Designing a minibinder against YggL

The starting design was a 94-residue minibinder that lay against the 50S ribosome-binding protein YggL from Hymenobacter, mainly through its second helix and fourth strand. All structures and outcomes here were computed, and none was measured in the lab.

Target sequence: MKKRLRKKLRLQEFQYDGFAVCLKLNLADDDETRLPFWQKMEAAIESQGLYVIGRADDFWVMTNYNLVPVPAIRESDRHWMRDWIVQQPEIAHYRVRTPSYTWYPCYDHNEADSD

Starting binder: SEEELKKRLEEVFPDAKVYVEKKPDGTIEITVETPDGNKYIVEATKKPPVVFFDPTFSEEDQRILIPIAIIVKEVYSGEGYFGFTAEIEIPEEQ

Co-folded model of the target and the binder:
């Protein structure tokens, strides 16, 4: 199958397998202070069959890259993430980005808003 | 176990040299040396999340680093390894 057709149909290398999340937390910017929140969040994300890496306020939510084929992120995954986020008292503000191929930190001033 | 981790990584990266070492402080160091001579070095810790994705890591490099982190999470499920740091050593004269 040609590359252009794969891109149009969102197949193989053109399936998005993660999305970035940016949070503003009501917790001090200290990793040990934020650890209980991270652990709660990681457990919740993993309960959905997803994985997370990054910092408590700046992270990448993704599928299991070791599966064949690698599962694509679904819009329901992003909806679940937003629904979970709004229930957390630790979160003052959030942004759940559009699915993409790569993660880059939210503090990049050149990044376009994914909302 | 470190032996299980090494075996799993060799299955995912069949053309790479894989080294796994558990340090005295409990940190696990993983090295995946690809055929081009690049070394992908990941340290897994039981500390708060550490971003190992430097903004300058390419999509290609992330496709190597992320599977390593996932395999560690799978092999050590429930043991609390959720901090990861990464470094890429590129031969200066590739």

On the binder's helix, I66, P67 and I70 covered a patch formed by target Y51, M62 and Y65. Around them, binder R63 and K73 made salt bridges to target D17 and E42, while binder E74 hydrogen-bonded to target Y51 and N64. Binder V51, F52 and F53 lay by the target strand carrying I53 and R55, and binder P48 and F82 met a target helix. Each round modified the best design so far and was judged against it.

1. P48W, P55A, R63K and K73L vs. the starting design: predicted to bind much more weakly. The variant could not be placed reliably, so its contacts were unknown. Both binder prolines had touched the target, and leucine could not replace the salt bridge from binder K73 to target E42, but no single cause could be picked out.

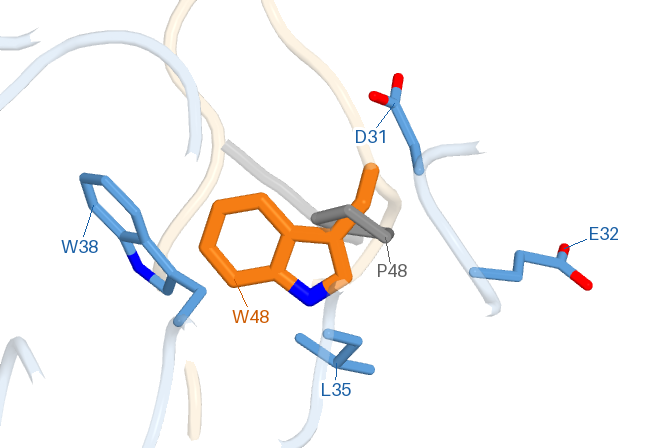
P48W near target D31, E32, L35 and W38, with the variant laid onto the earlier pose (old side chain gray, new one orange, target residues blue). Only one of the repeated predictions is pictured each time, with dashes for its possible hydrogen bonds; a bond that most other predictions lack is treated as absent in the text.

2. The predicted verdict on V51H, F53V and I66Y was reduced binding. Binder V51 had rested against target R55, F53 against target I53 and W103, and I66 against target M62. With no dependable placement for the variant, it was unclear which substitution hurt.

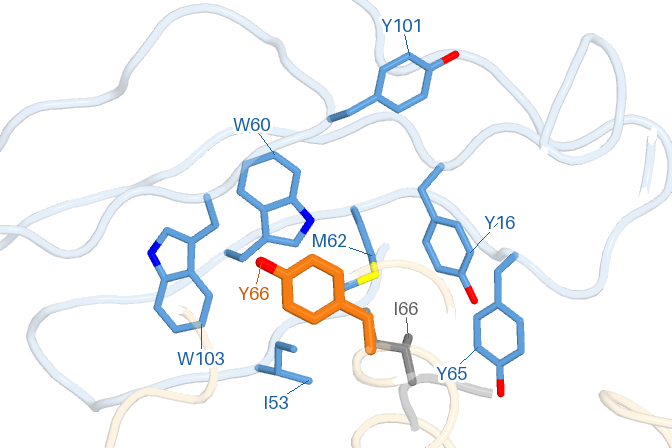
I66Y among target I53, W60, M62, Y65 and W103.

3. What P55V did to modelled binding was weaken it greatly. Binder P55, in a loop, had touched target P105, and this substitution alone left the binding position uncertain. Proline restricts the backbone, so its ring may have held the loop in a useful shape.

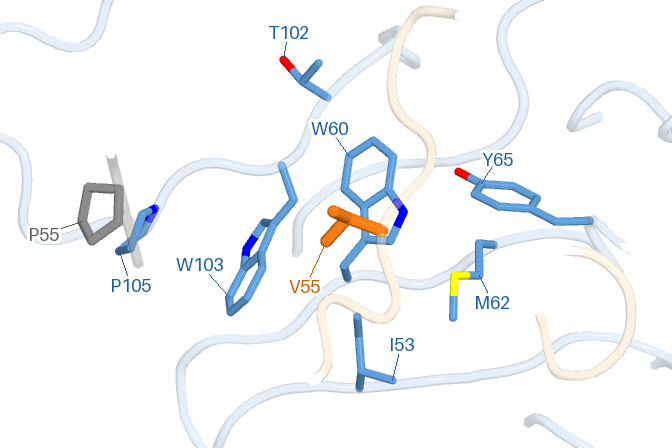
P55V near target T102, W103 and P105, with the variant laid onto the earlier pose.

4. The expected effect of F52M, E59V and I71H on affinity was strongly detrimental. Binder F52 had contacted target I53, E59 had contacted target T102, and I71 had only grazed target N66. Again no trustworthy complex emerged to explain the loss.

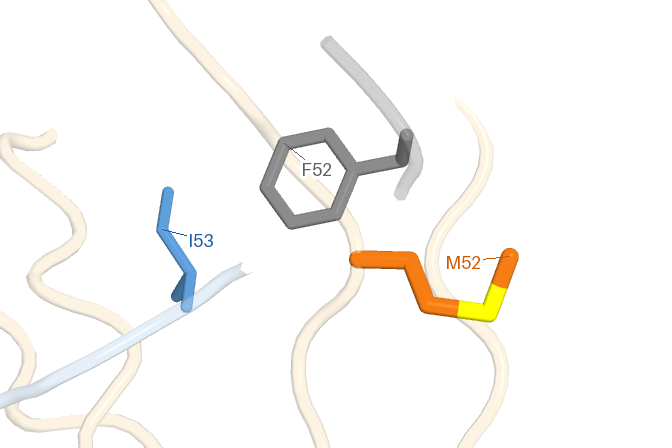
F52M beside target I53.

5. V50P, I66W and P67R vs. the starting design: predicted to bind much more strongly. Where binder I66 had reached only target M62, tryptophan spread across target I53, W60, M62, Y65 and W103, a broad hydrophobic surface well suited to an indole ring. Binder R67 kept the contact with target Y65 and added hydrogen bonds to target N66, and losing proline may also have steadied the helix. Binder position 50 went from a faint touch on target G54 to no lasting contact, and binder P55 left target P105. The helix changes looked the likelier source of the gain, though neither was isolated. All three substitutions were carried forward.

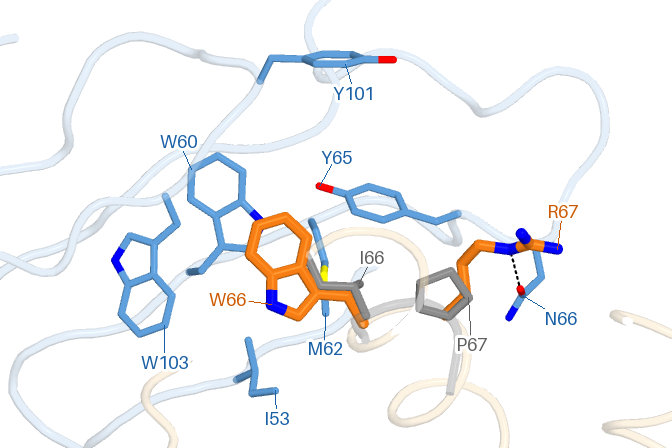
I66W and P67R against target I53, W60, M62, Y65, N66 and W103.

6. The computed verdict on P48V, Q62E, I70M and F82V was greatly reduced binding. Binder V48 and M70 kept their predecessors' partners, and E62 gained a hydrogen bond to target T102. However, the smaller binder V82 held target W38 but lost L35, and binder E74 no longer lay against target Y51. Thinner packing may have contributed.

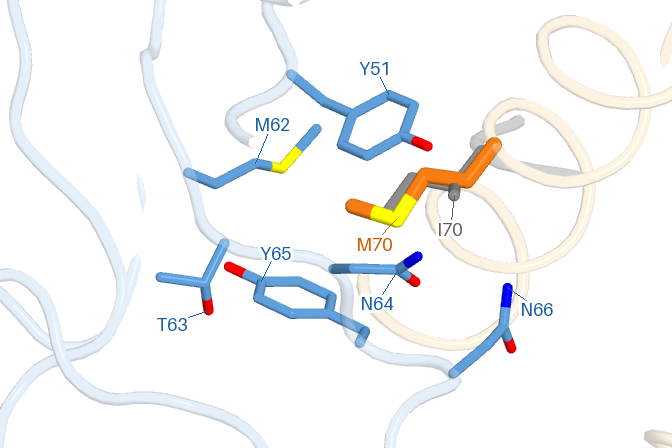
I70M next to target Y51, M62, N64 and Y65.

7. E60R, W66I and R67A were predicted to weaken binding sharply. Back as isoleucine, binder residue 66 touched only target M62, while binder A67 lost the hydrogen bonds and merely brushed target Y65 and N66. Binder position 60 had no persistent contact either way. This supported the importance of the W66 and R67 pair without separating their roles.

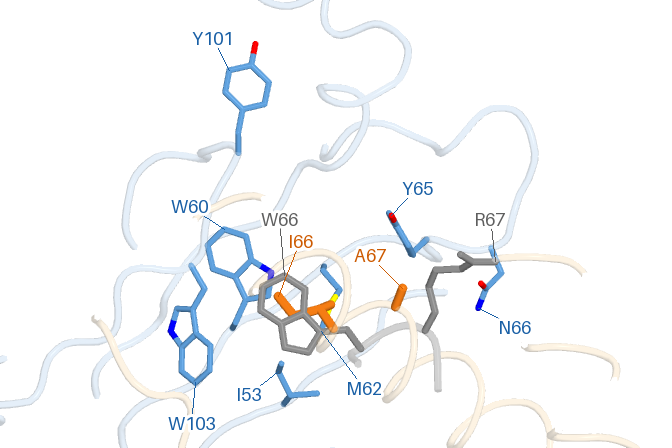
W66I and R67A facing target I53, W60, M62, Y65, N66 and W103.

8. For F52I, F53W and E74Y, the expected effect on affinity was very detrimental. Binder positions 52 and 53 had no stable contacts in the best design so far, and the new W53 reached target W103 and P105. But binder Y74 gave up the glutamate's hydrogen bonds to target Y51 and N64, and binder R67 traded its bonds to target N66 for one to the Y65 backbone. The added aromatic contact apparently could not offset the disturbed polar network.

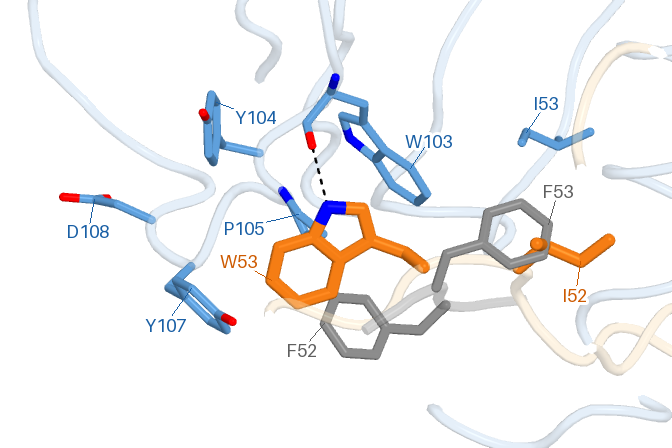
F53W and F52I near target I53, W103, Y104 and P105.

9. E59F, R63K, K73L and F82L vs. the best design so far: weaker in the prediction. Binder F59 extended from target Y101 to E13, F14 and T102, and binder K63 preserved the salt bridge to target D17. Binder L73, however, lost both the bridge to target E42 and a hydrogen bond to the V52 backbone, and binder L82 lost target L35. Those losses plausibly outweighed the gains.

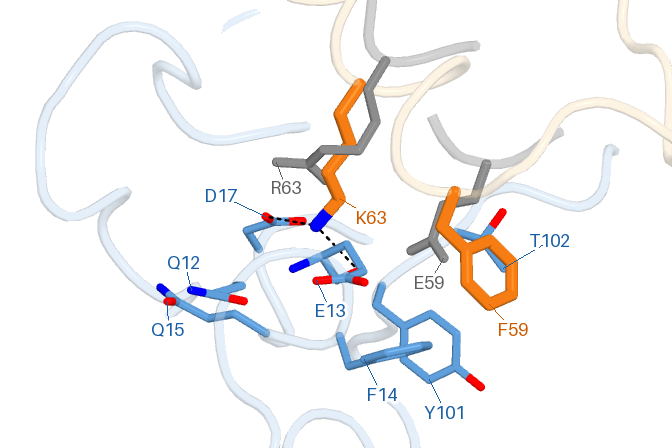
R63K and E59F near target E13, F14, D17, Y101 and T102.

10. The modelled verdict on V51I, E59W, R63N and F82L was much reduced binding. Binder I51 added contacts with target W38 and I53, and W59 added target Q12, E13 and T102. Meanwhile the short, neutral binder N63 lost the salt bridge to target D17, L82 moved from target L35 and W38 to Q39, and E74 separated from target Y51. Extra bulk again seemed a poor trade for polar links.

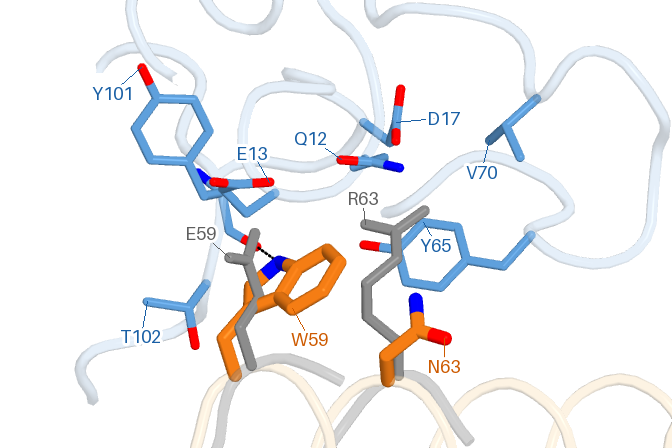
E59W and R63N near target Q12, E13, D17, Y65, Y101 and T102.

11. What F53W, Q62L and R67A did to predicted binding was weaken it considerably. Binder W53 found target I53, and L62 settled against target T102, which glutamine had only skimmed. Binder A67 retained a backbone hydrogen bond to target N66 but lost the arginine's other interactions with N66 and Y65, perhaps the costliest change.

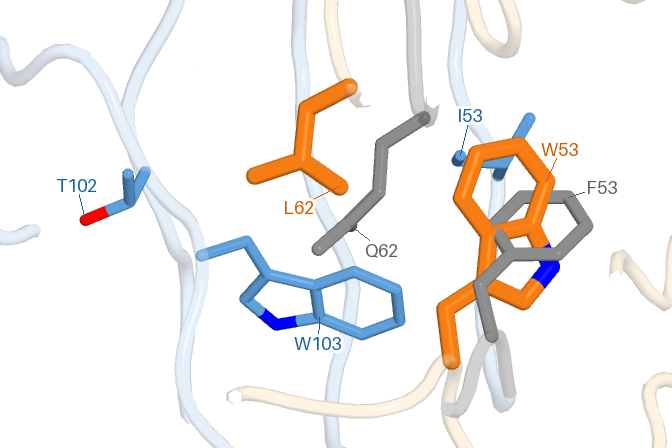
F53W and Q62L beside target I53, T102 and W103.

12. The expected effect of F53L, Q62R, K73E and E74L on affinity was severely detrimental. The variant had no reliable position on the target. Binder E73 would have put a negative charge opposite target E42, and binder L74 could not hydrogen-bond to target Y51 or N64. Either was a reasonable suspect, since binder F53 and Q62 had made little contact.

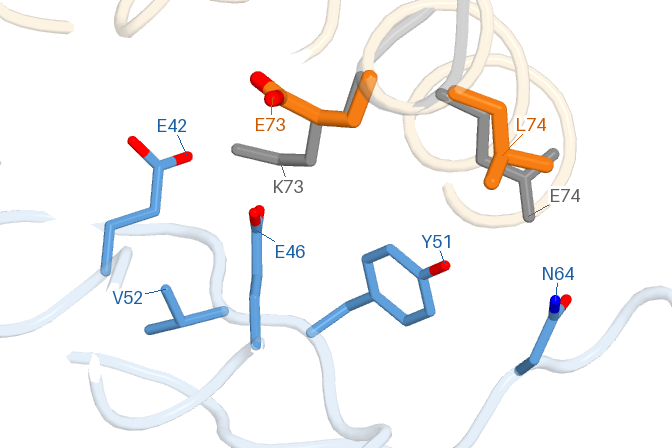
K73E and E74L near target E42, E46, Y51, V52 and N64, with the variant laid onto the earlier pose.

13. R67M, E74R and F82Y vs. the best design so far: predicted to be far weaker. How this variant sat was unresolved. Methionine lacked the donor groups that binder R67 offered target N66, and arginine reversed the charge of binder E74 beside target Y51 and N64. The hydroxyl added to binder F82, near target L35 and W38, could not be judged separately.

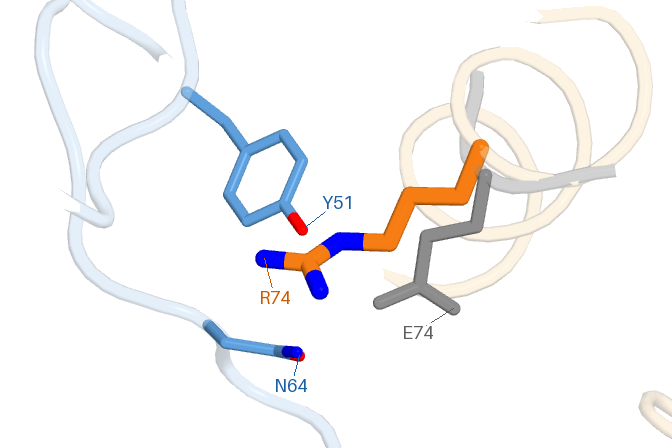
E74R by target Y51 and N64, with the variant laid onto the earlier pose.

14. The predicted verdict on E59T was improved binding. Binder E59 had simply leaned on target Y101. Threonine kept that contact and also touched and hydrogen-bonded to target T102, suggesting that a short hydroxyl side chain fitted this loop well. Elsewhere, binder P48 gained target L35, while binder R63 lost target Y101 and binder W66 lost target W60. T59 was carried forward.

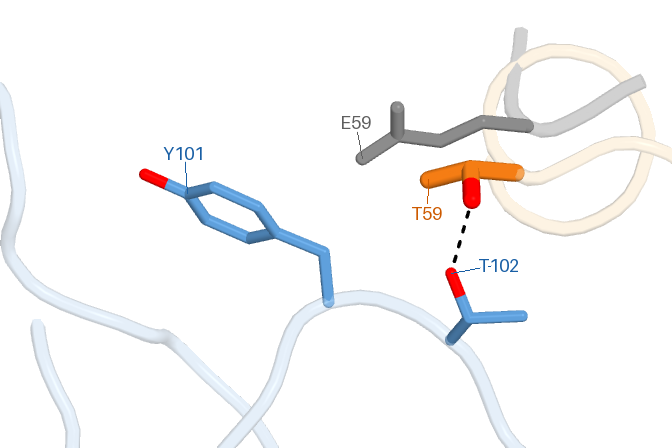
E59T against target Y101 and T102.

15. Q62N, R63H and K73Q were computed to weaken binding substantially. The shorter binder N62 lost the hydrogen bond that Q62 had by then regained with the target W103 backbone. Binder H63 made a hydrogen bond to target D17 in place of a salt bridge, and Q73 kept the bond to the target V52 backbone but lost the bridge to E42. The binder shifted, and its T59 lost the bond to target T102. Polarity alone seemed not to replace reach and charge.

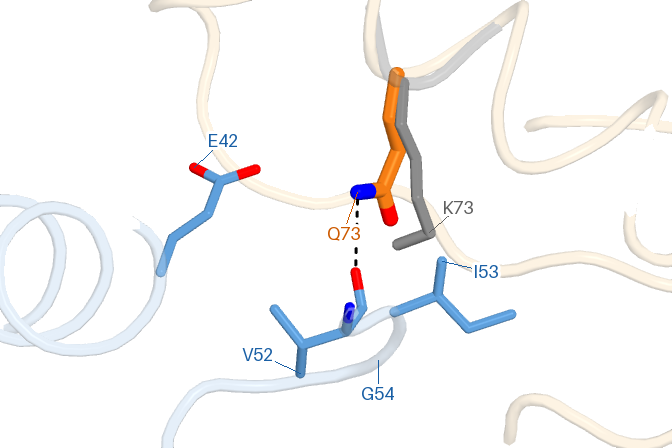
K73Q near target E42, V52, I53 and G54, with the old binder laid onto the new pose.

16. The expected effect of R67F on affinity was highly detrimental. With just this substitution, the complex could no longer be modelled with any certainty. Phenylalanine could not make binder R67's side-chain hydrogen bond to target N66, and its rigid ring may have fitted poorly by target Y65. This was the most direct evidence for arginine here.

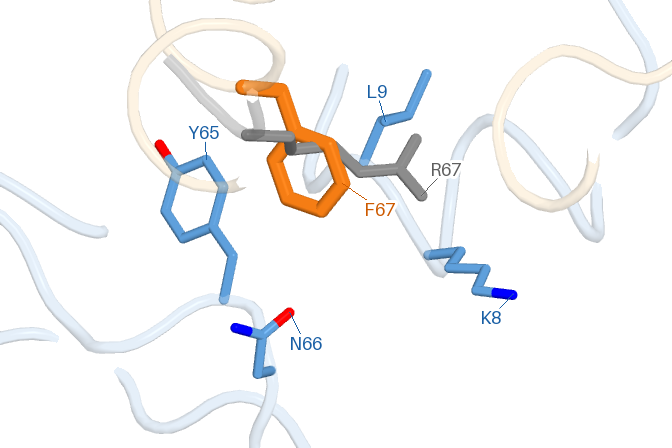
R67F near target K8, L9, Y65 and N66.

17. P48A, P50E, E60P and S77K vs. the best design so far: predicted to be stronger. Binder E50 formed a backbone-to-backbone hydrogen bond with target G54, despite bringing its negative charge close to target D31. Unlike proline, glutamate has a backbone NH, which may have helped the strands pair. Binder A48 kept target D31 but lost E32 and L35, while binder P49, V51 and V12 gained target W38, I53 and N66, respectively. Binder P60, like the glutamate before it, made no lasting contact, and K77 just grazed target E46. Credit could not be divided, and all four were carried forward.

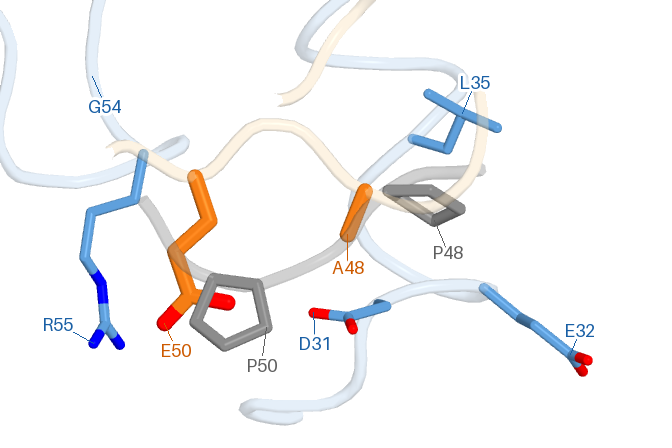
P48A and P50E near target D31, E32, L35, G54 and R55.

18. The modelled verdict on F82H was essentially unchanged binding. Histidine kept binder F82's contacts with target L35 and W38, lost Q39, and added a hydrogen bond to W38. Either flat ring appeared to suit this stretch of target helix, and F82 was retained.

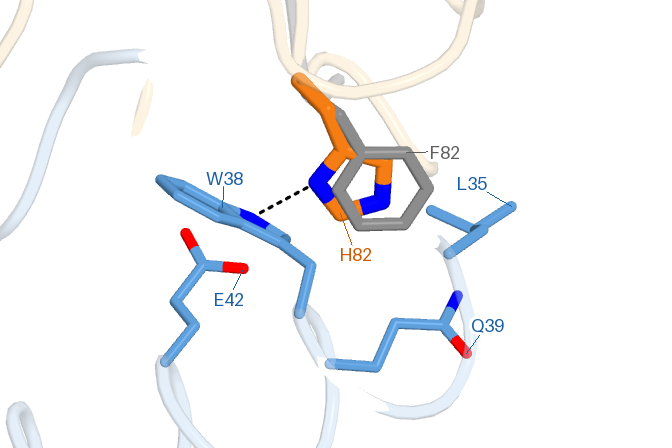
F82H against target L35, W38, Q39 and E42.

19. What P49V, Q62K, R63E and R67K did to predicted binding was weaken it drastically. Binder V49 lost target W38, and K62 moved its hydrogen bond from the target W103 backbone to that of Y101. Binder E63 could not form the salt bridge to target D17, and K67 touched target Y65 and N66 without arginine's hydrogen bonds. The binder shifted and lost its backbone bond to target G54, so the damage was probably shared.

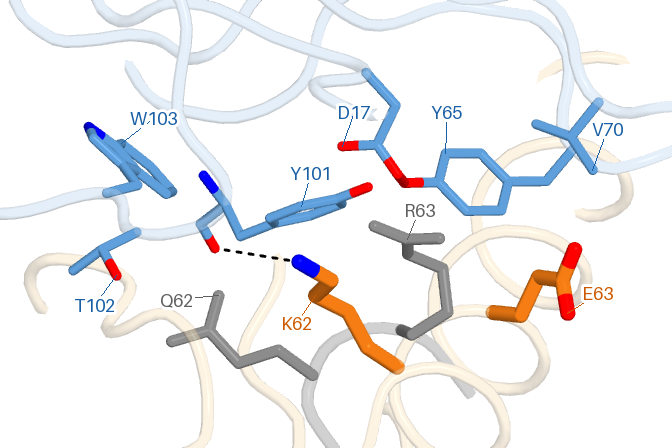
Q62K and R63E near target D17, Y65, V70, Y101 and W103.

The best design overall came from round 17 and was predicted to bind far more strongly than the start. It carried P48A, V50E, E59T, E60P, I66W, P67R and S77K, and its interface was modelled with confidence.

Final binder: SEEELKKRLEEVFPDAKVYVEKKPDGTIEITVETPDGNKYIVEATKKAPEVFFDPTFSTPDQRILWRIAIIVKEVYKGEGYFGFTAEIEIPEEQ

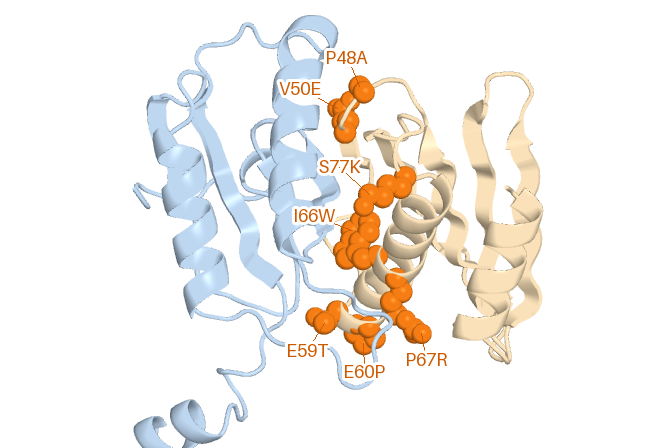
The whole final complex, with the target pale blue, the binder pale orange and the side chains that differ from the start as orange spheres.

For this target, the predictions favored a hydrophobic center bordered by well-placed polar groups. At the center, tryptophan at binder position 66 covered target I53, M62, Y65 and W103, with binder I70 beside it on target Y51, M62 and Y65. Around it, they favored arginine at binder 67 for target N66, threonine at 59 for target T102, glutamine at 62 for the target W103 backbone, and glutamate at 74 for target Y51 and N64. Positive residues at binder 63 and 73 matched target D17 and E42. Away from the helix, the preferred design paired the backbone of binder 50 with target G54 and set a flat ring at binder 82, phenylalanine or histidine, against target L35 and W38.

The clearest things to avoid were valine for binder P55 and phenylalanine for binder R67, each a large predicted loss by itself. Variants that removed or reversed the charges at binder 63, 73 or 74 also fared poorly, as did those with large aromatics at 59 or tryptophan at 53, even when they gained contacts. Those substitutions always came with others, so the case against each was less certain.